Designing a nanobody against an Amycolatopsis DUF3558 protein

Our target is a DUF3558 domain-containing protein from Amycolatopsis: MDPCSLLDPADRSTAGLNVLGVAKEINGARACDWTVPATFGVTITVDERNGLADLEVARKTATKTKVGGRDALKVADKKAADGTCAVLLGMGEKASVQIDVSNTNFTDTPLACERAVTVAGLAEPKLP

Our starting nanobody, numbered sequentially along its chain, is: EVQLVESGGGLVQPGGSLRLSCAASGRTSGVFLMGWYRQAPGKGRELVAGINGFGTLIGYADSVKGRFTISRDNAKNTLYLQMNSLRPEDTAVYYCAFRFSYARPKGGPPSEYWGQGTLVTVSS

Folding the sequences together gives this model.
């Protein structure tokens, strides 16, 4: 699955990502990075080998949630308050998608989480 | 596994400069956030400067803007903090940290790594 295809042009406009995605590879998994200069960045990573139950998350920063009825985890370090947040989407029992957001100046963690949830909501309908 | 070793701390007069280095060993592909943090005696740890894994976002605490510069040398796998115009309030133990992701396969390596710290003392 191509992570760059998970946000179509309308999705990118909705998410404030009026930039081209750059294909990347992270630890053998395909990923896509969108960076809006001086504003924020989003990375979507598709893990075709590990479902949510196969993942380990930081205990003090994870919250169970739903995105479009799909099991999800929202992960941030509220104490560090470093303007980063992730949403993990289940993709069956054996695969998952991770959306990571980083704000400029690494501030405003609530905004990073809001952005991560928005992107997850836009990407989720494209997942099997 | 990743190991982080800070160096470059020391005693310096106000107005002086120091360059901290954070040498990373092991695989650092997939790092999502690299940063310098500091902790003064009796205080909590604070982010001083950060750079994301692709080098496309850089940020600084307000107290150090214009004086400190974070940079990365990918060939040497090293993160730097150039500290200029040092002040007594910059006295702290400085730590580097590499964060890979909040979600790693169970039984896999930790999602974040910290160095043991390097002391910076700014005093006349």
């Amino acid at each position: 699955m191509d992570p760059c295809s998970l946000l179509d042009p309308a999705d990118r406009s909705t998410a404030g990502l009026n930039v081209l995605g750059v294909a990347k590879e992270i630890n053998g998994a395909r990923a896509c990075d969108w960076t809006v200069p001086a504003t924020f960045g989003v990375t979507i990573t598709v893990d075709e080998r590990n479902g949510l139950a196969d993942l380990e998350v930081a205990r003090k920063t994870a919250t169970k949630t739903k995105v479009g009825g799909r099991d999800a985890l929202k992960v941030a370090d509220k104490k560090a308050a470093d303007g980063t947040c992730a949403v993990l989407l289940g993709m069956g029992e054996k695969a998952s998608v991770q959306i990571d957001v980083s704000n400029t100046n690494f501030t405003d963690t609530p905004l990073a989480c809001e952005r991560a949830v928005t992107v997850a909501g836009l990407a989720e309908p494209k997942l099997p | 596994e990743v190991q982080l070793v800070e160096s470059g701390g020391g005693l310096v007069q106000p107005g002086g400069s120091l360059r901290l280095s954070c040498a990373a060993s092991g695989r650092t592909s997939g790092v999502f956030l690299m940063g310098w943090y500091r902790q003064a005696p009796g205080k909590g740890r604070e982010l001083v400067a950060g750079i994301n894994g692709f080098g496309t976002l850089i940020g600084y605490a307000d107290s150090v803007k214009g004086r400190f510069t974070i940079s990365r040398d990918n060939a040497k796998n090293t993160l730097y903090l150039q500290m200029n115009s040092l002040r007594p309030e910059d006295t702290a133990v400085y730590y580097c940290a590499f964060r890979f992701s909040y979600a790693r396969p169970k039984g896999g390596p930790p999602s974040e790594y910290w160095g043991q710290g390097t002391l910076v003392t700014v005093s006349s």

Every structure and binding effect here is computed rather than measured.

Round 1. We begin in the nanobody's CDR1 with F32Y, which leaves predicted binding about the same. The phenylalanine rests against target D100, while the tyrosine, with its added hydroxyl, lies against target T84. That looks like an even trade, and the starting design remains the running best.

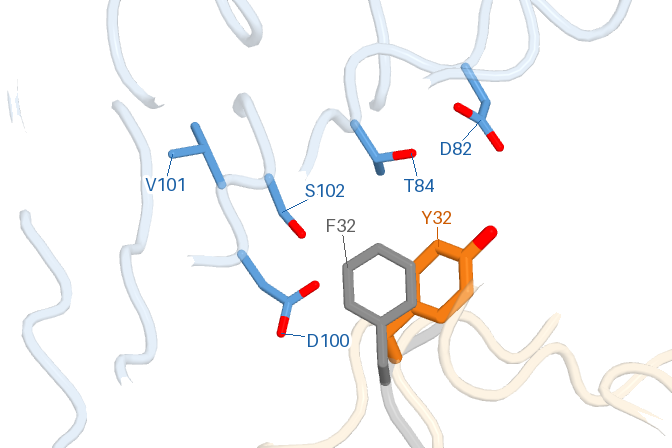
F32Y near target T84 and D100, with the old side chain gray, the new one orange and target residues blue. The close-ups each come from a single predicted structure, whose polar contacts are dashed; some don't hold up in repeat predictions, and the text doesn't count them.

Round 2. F32Q, together with I58T in CDR2, is predicted to boost binding. The glutamine still touches target D100 and now hydrogen-bonds to it, as an amide can and a phenyl ring cannot. Nanobody position 58 only grazes the target either way. The new bond is a plausible cause, though neither mutation is tested alone. We carry both forward.

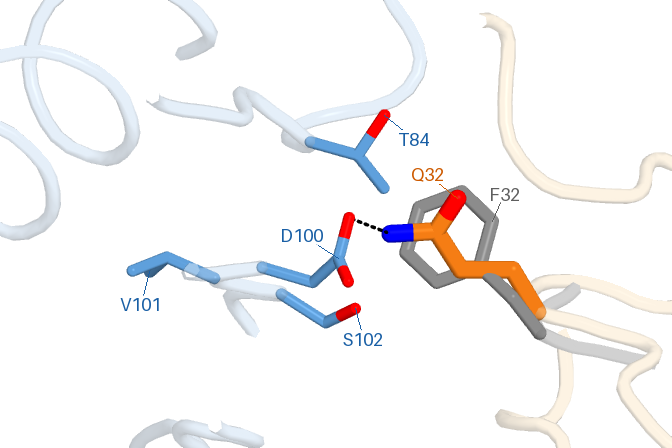
F32Q beside target T84, D100 and S102.

Round 3. Next come F54Y in CDR2 and A103R in CDR3, which are predicted to diminish binding sharply. In the running best, F54 lies against target K24, I26 and D33, and A103 against target L55 and L88. The mutant cannot be placed reliably, so we can only suspect that a long, charged arginine fits poorly beside those leucines. We keep neither.

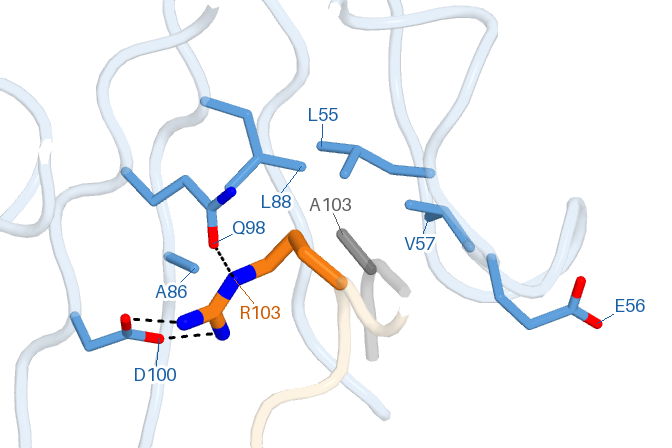
A103R among target L55, L88 and Q98.

Round 4. Two CDR3 mutations, R99K and Y102L, give a large predicted boost. Lysine preserves arginine's salt bridge to target D82 but lets go of target T84. Leucine keeps the contact with target V75 and adds A76, a nonpolar patch that may suit it. Elsewhere, nanobody L33 leaves target F106, and nanobody R104 loses its salt bridge to target E56. These contacts hardly explain so large a gain. Both mutations join the running best.

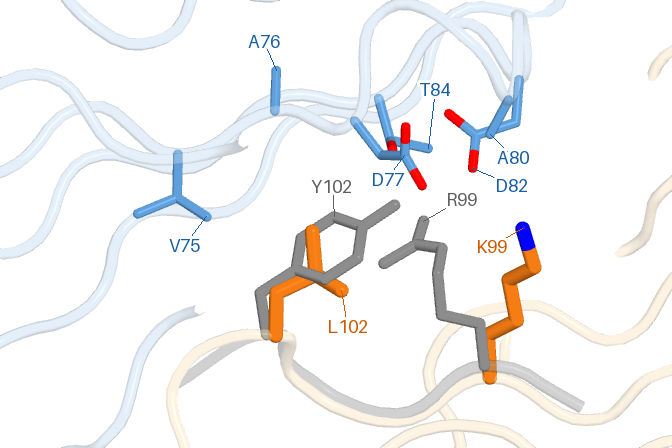
Y102L and R99K with target V75, A76, D82 and T84.

Round 5. With F54R in CDR2 and K106R in CDR3, predicted binding falls steeply. R54 forms a salt bridge to target D33 but gives up the ring's contacts with target K24, I26 and T43. R106 retains the hydrogen bonds to the target backbone at A53 and D54, yet no longer nestles against D54 and L55. The lost packing may outweigh the charge pairing. The running best stands.

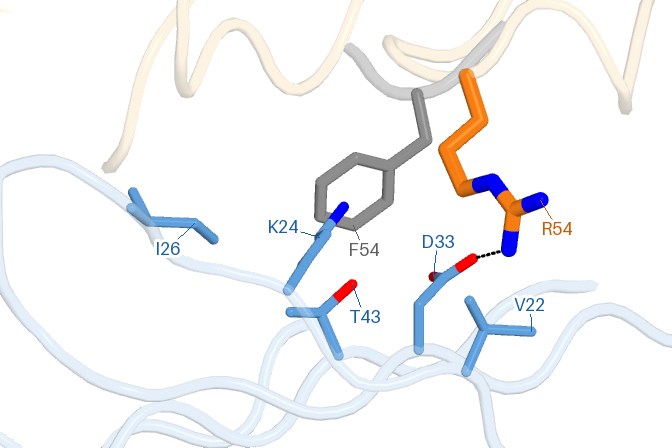
F54R amid target V22, K24, I26, D33 and T43.

Round 6. At the same positions, F54Q and K106S are predicted to diminish binding. Q54 exchanges most of the ring's packing for hydrogen bonds to target D33, T35, T43 and the V42 backbone. The short S106 keeps the backbone bond to target D54 but loses the one to A53, and nanobody K99 loses its salt bridge. The new polar contacts apparently cannot compensate, and we discard the pair.

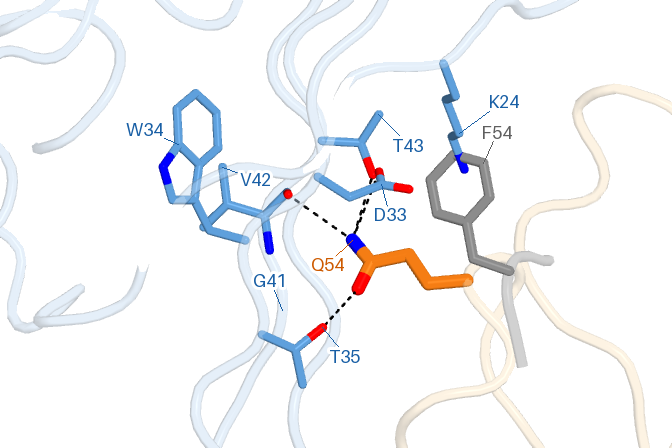
F54Q with target D33, T35, V42 and T43.

Round 7. L57Y in CDR2 comes with A103P in CDR3, and the prediction is greatly diminished binding. L57 sits among target T35, A38, F40, S102 and T104, while A103 touches target L88. Tyrosine might crowd the first site, or proline might distort CDR3, but without a dependable model of the complex these are guesses. Neither is kept.

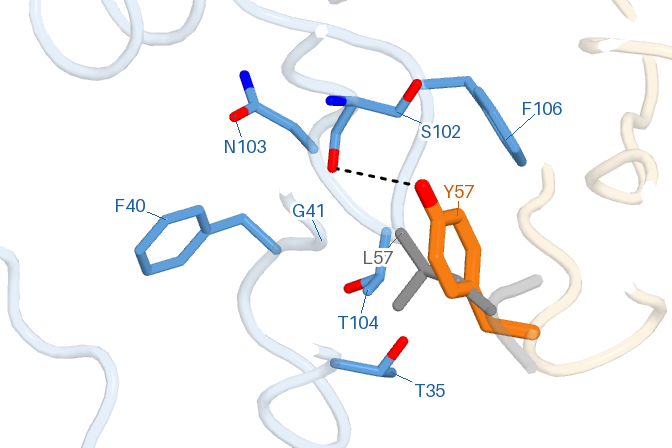
L57Y near target T35, F40, S102 and T104.

Round 8. T56L in CDR2 and K106L in CDR3 are predicted to diminish binding substantially. Threonine touches and hydrogen-bonds to target T35, whereas leucine has no hydroxyl and finds no lasting partner. L106 holds the backbone bond to target D54 and leans on E56, but loses the bond to A53. Both sites may prefer polar side chains, and the running best is unchanged.

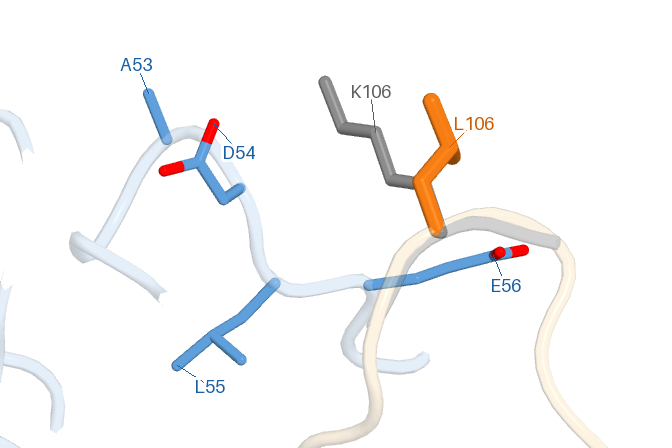
K106L alongside target A53, D54, L55 and E56.

Round 9. Now take G30L in CDR1 with P105V in CDR3: predicted binding drops a long way. The glycine only skims the target, while leucine reaches target K24. Valine touches target N50, as proline does. However, nanobody F54 loses target I26 and T43, and nanobody T56 loses its hydrogen bond. Glycine and proline may shape the loops in ways that support those contacts, and both stay.

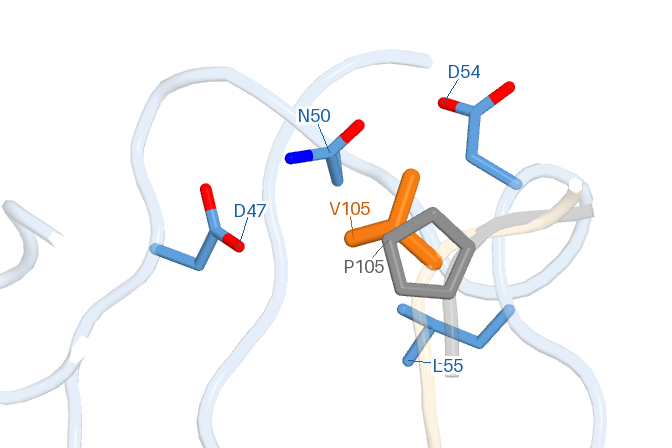
P105V near target D47, N50, D54 and L55.

Round 10. F54Y returns, paired with L102Q, for a large predicted loss of binding. Of phenylalanine's partners, Y54 retains only target D33. Q102 makes hydrogen bonds, including to target K60 and T84, but the nanobody shifts, and its S29, Q32 and T56 lose theirs. The new network seems to come at the expense of the old. We set the pair aside.

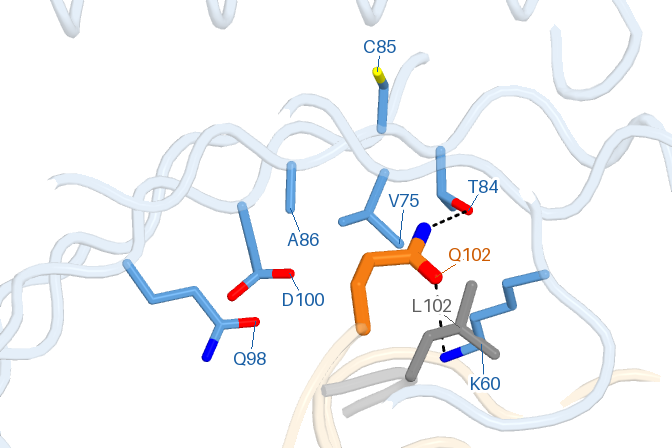
L102Q with target K60, V75, T84, Q98 and D100.

Round 11. The CDR3 neighbours A103M and R104P are predicted to diminish binding heavily. Methionine extends beyond alanine's partner, target L88, to L55, V57 and V75, and proline preserves the backbone bond to target E56. Meanwhile nanobody L102 loses target V75, and nanobody S101 its bond to target Q98. Methionine may displace its neighbours, or proline may strain the loop. Neither goes forward.

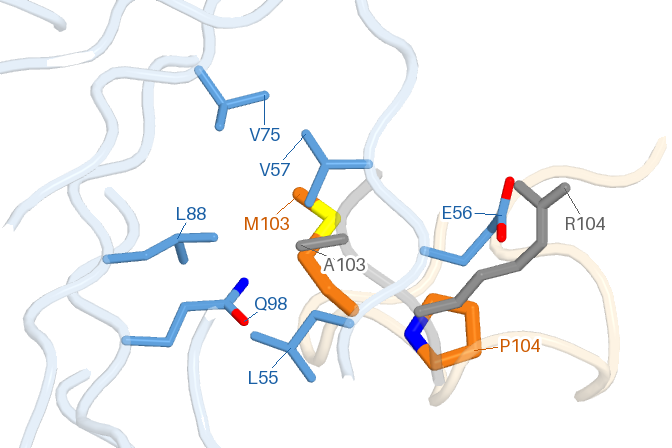
A103M and R104P beside target L55, E56, V57, V75 and L88.

Round 12. For S29W in CDR1 with K99S in CDR3, predicted binding is far weaker. Tryptophan rests on target N27 without serine's hydrogen bond to it. S99, short and uncharged, forfeits the salt bridge to target D82, and nanobody L33 and L47 also part from that aspartate. Either mutation could be responsible, and we retain the running best.

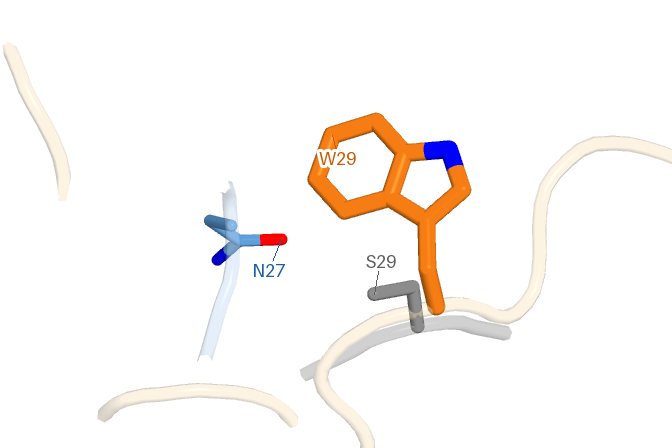
S29W next to target N27.

Round 13. E112Y, in CDR3, is predicted to boost binding. The glutamate holds a negative charge close to target D77, which is also negative. Tyrosine is neutral and hydrogen-bonds to that aspartate, so a repulsion probably becomes an attraction. Although nanobody L57 and K106 each give up a little packing, this is our new running best.

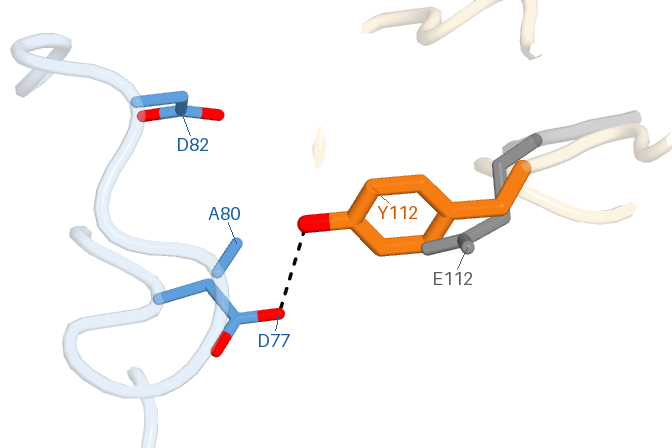
E112Y with target D77, A80 and D82.

Round 14. Combining T56L with R104Y is predicted to diminish binding severely. Y104 keeps the backbone bond to target E56 and also lies against that residue. L56 loses hold of target T35, and nanobody L57 slips from target S102, both as in round 8. The repetition casts suspicion on T56L without isolating it. We drop both mutations.

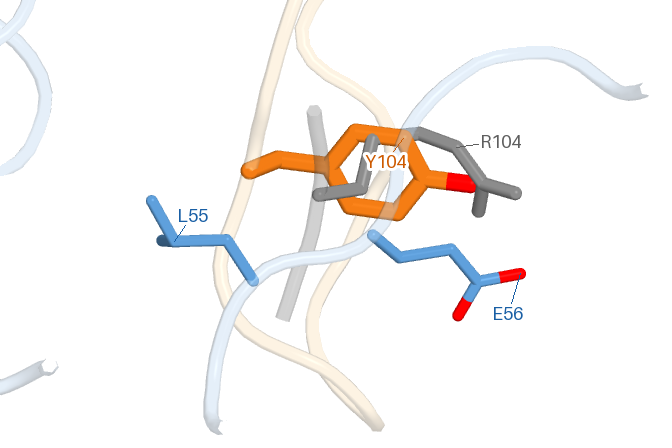
R104Y beside target L55 and E56.

Round 15. K99Q, on its own, brings a large predicted fall in binding. Lysine makes a salt bridge to target D82 and, in the running best, a hydrogen bond to target T84. Neutral glutamine scarcely reaches either. Since arginine also forms the bridge and serine does not, we can infer that a positive charge matters here. K99 stays.

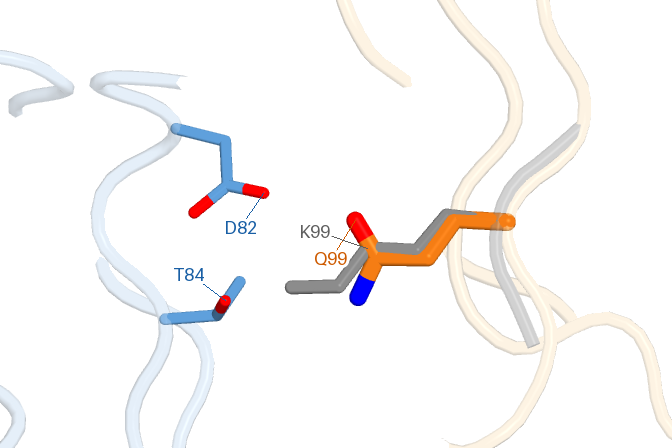
K99Q near target D82 and T84.

The best design overall comes from round 13. It carries F32Q, I58T, R99K, Y102L and E112Y, and is predicted to bind far better than the start: EVQLVESGGGLVQPGGSLRLSCAASGRTSGVQLMGWYRQAPGKGRELVAGINGFGTLTGYADSVKGRFTISRDNAKNTLYLQMNSLRPEDTAVYYCAFKFSLARPKGGPPSYYWGQGTLVTVSS

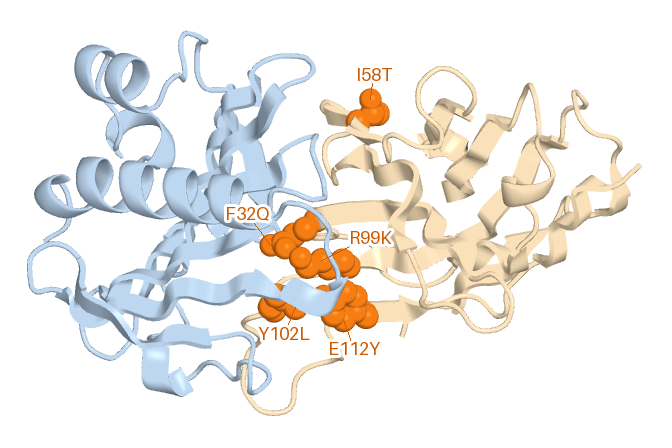
The final complex, with the target pale blue, the nanobody pale orange and the side chains that differ from the start as orange spheres.

So what does this target want? In a confidently modelled interface, the predictions favor partners for its aspartates: a positive lysine at nanobody position 99 for target D82, and neutral hydrogen-bond donors, Y112 and Q32, for target D77 and D100. Single mutations support the choices at 99 and 112, while the others rest on pairs and contacts.

The predictions also favor hydrophobic packing from nanobody F54, L57 and L102, helped by L33 and framework L47, with small hydroxyl side chains at 29, 56 and 101 bonding to target N27, T35 and Q98. In CDR3, they favor a small A103 against target L88, with R104 and K106 holding the target backbone at E56, D54 and A53.

They argue against a negative charge near target D77 or losing the positive one near target D82, and, less directly, against leucine at nanobody position 56 or bulk at 103. Added contacts tend not to be favored when they cost the ones already in place.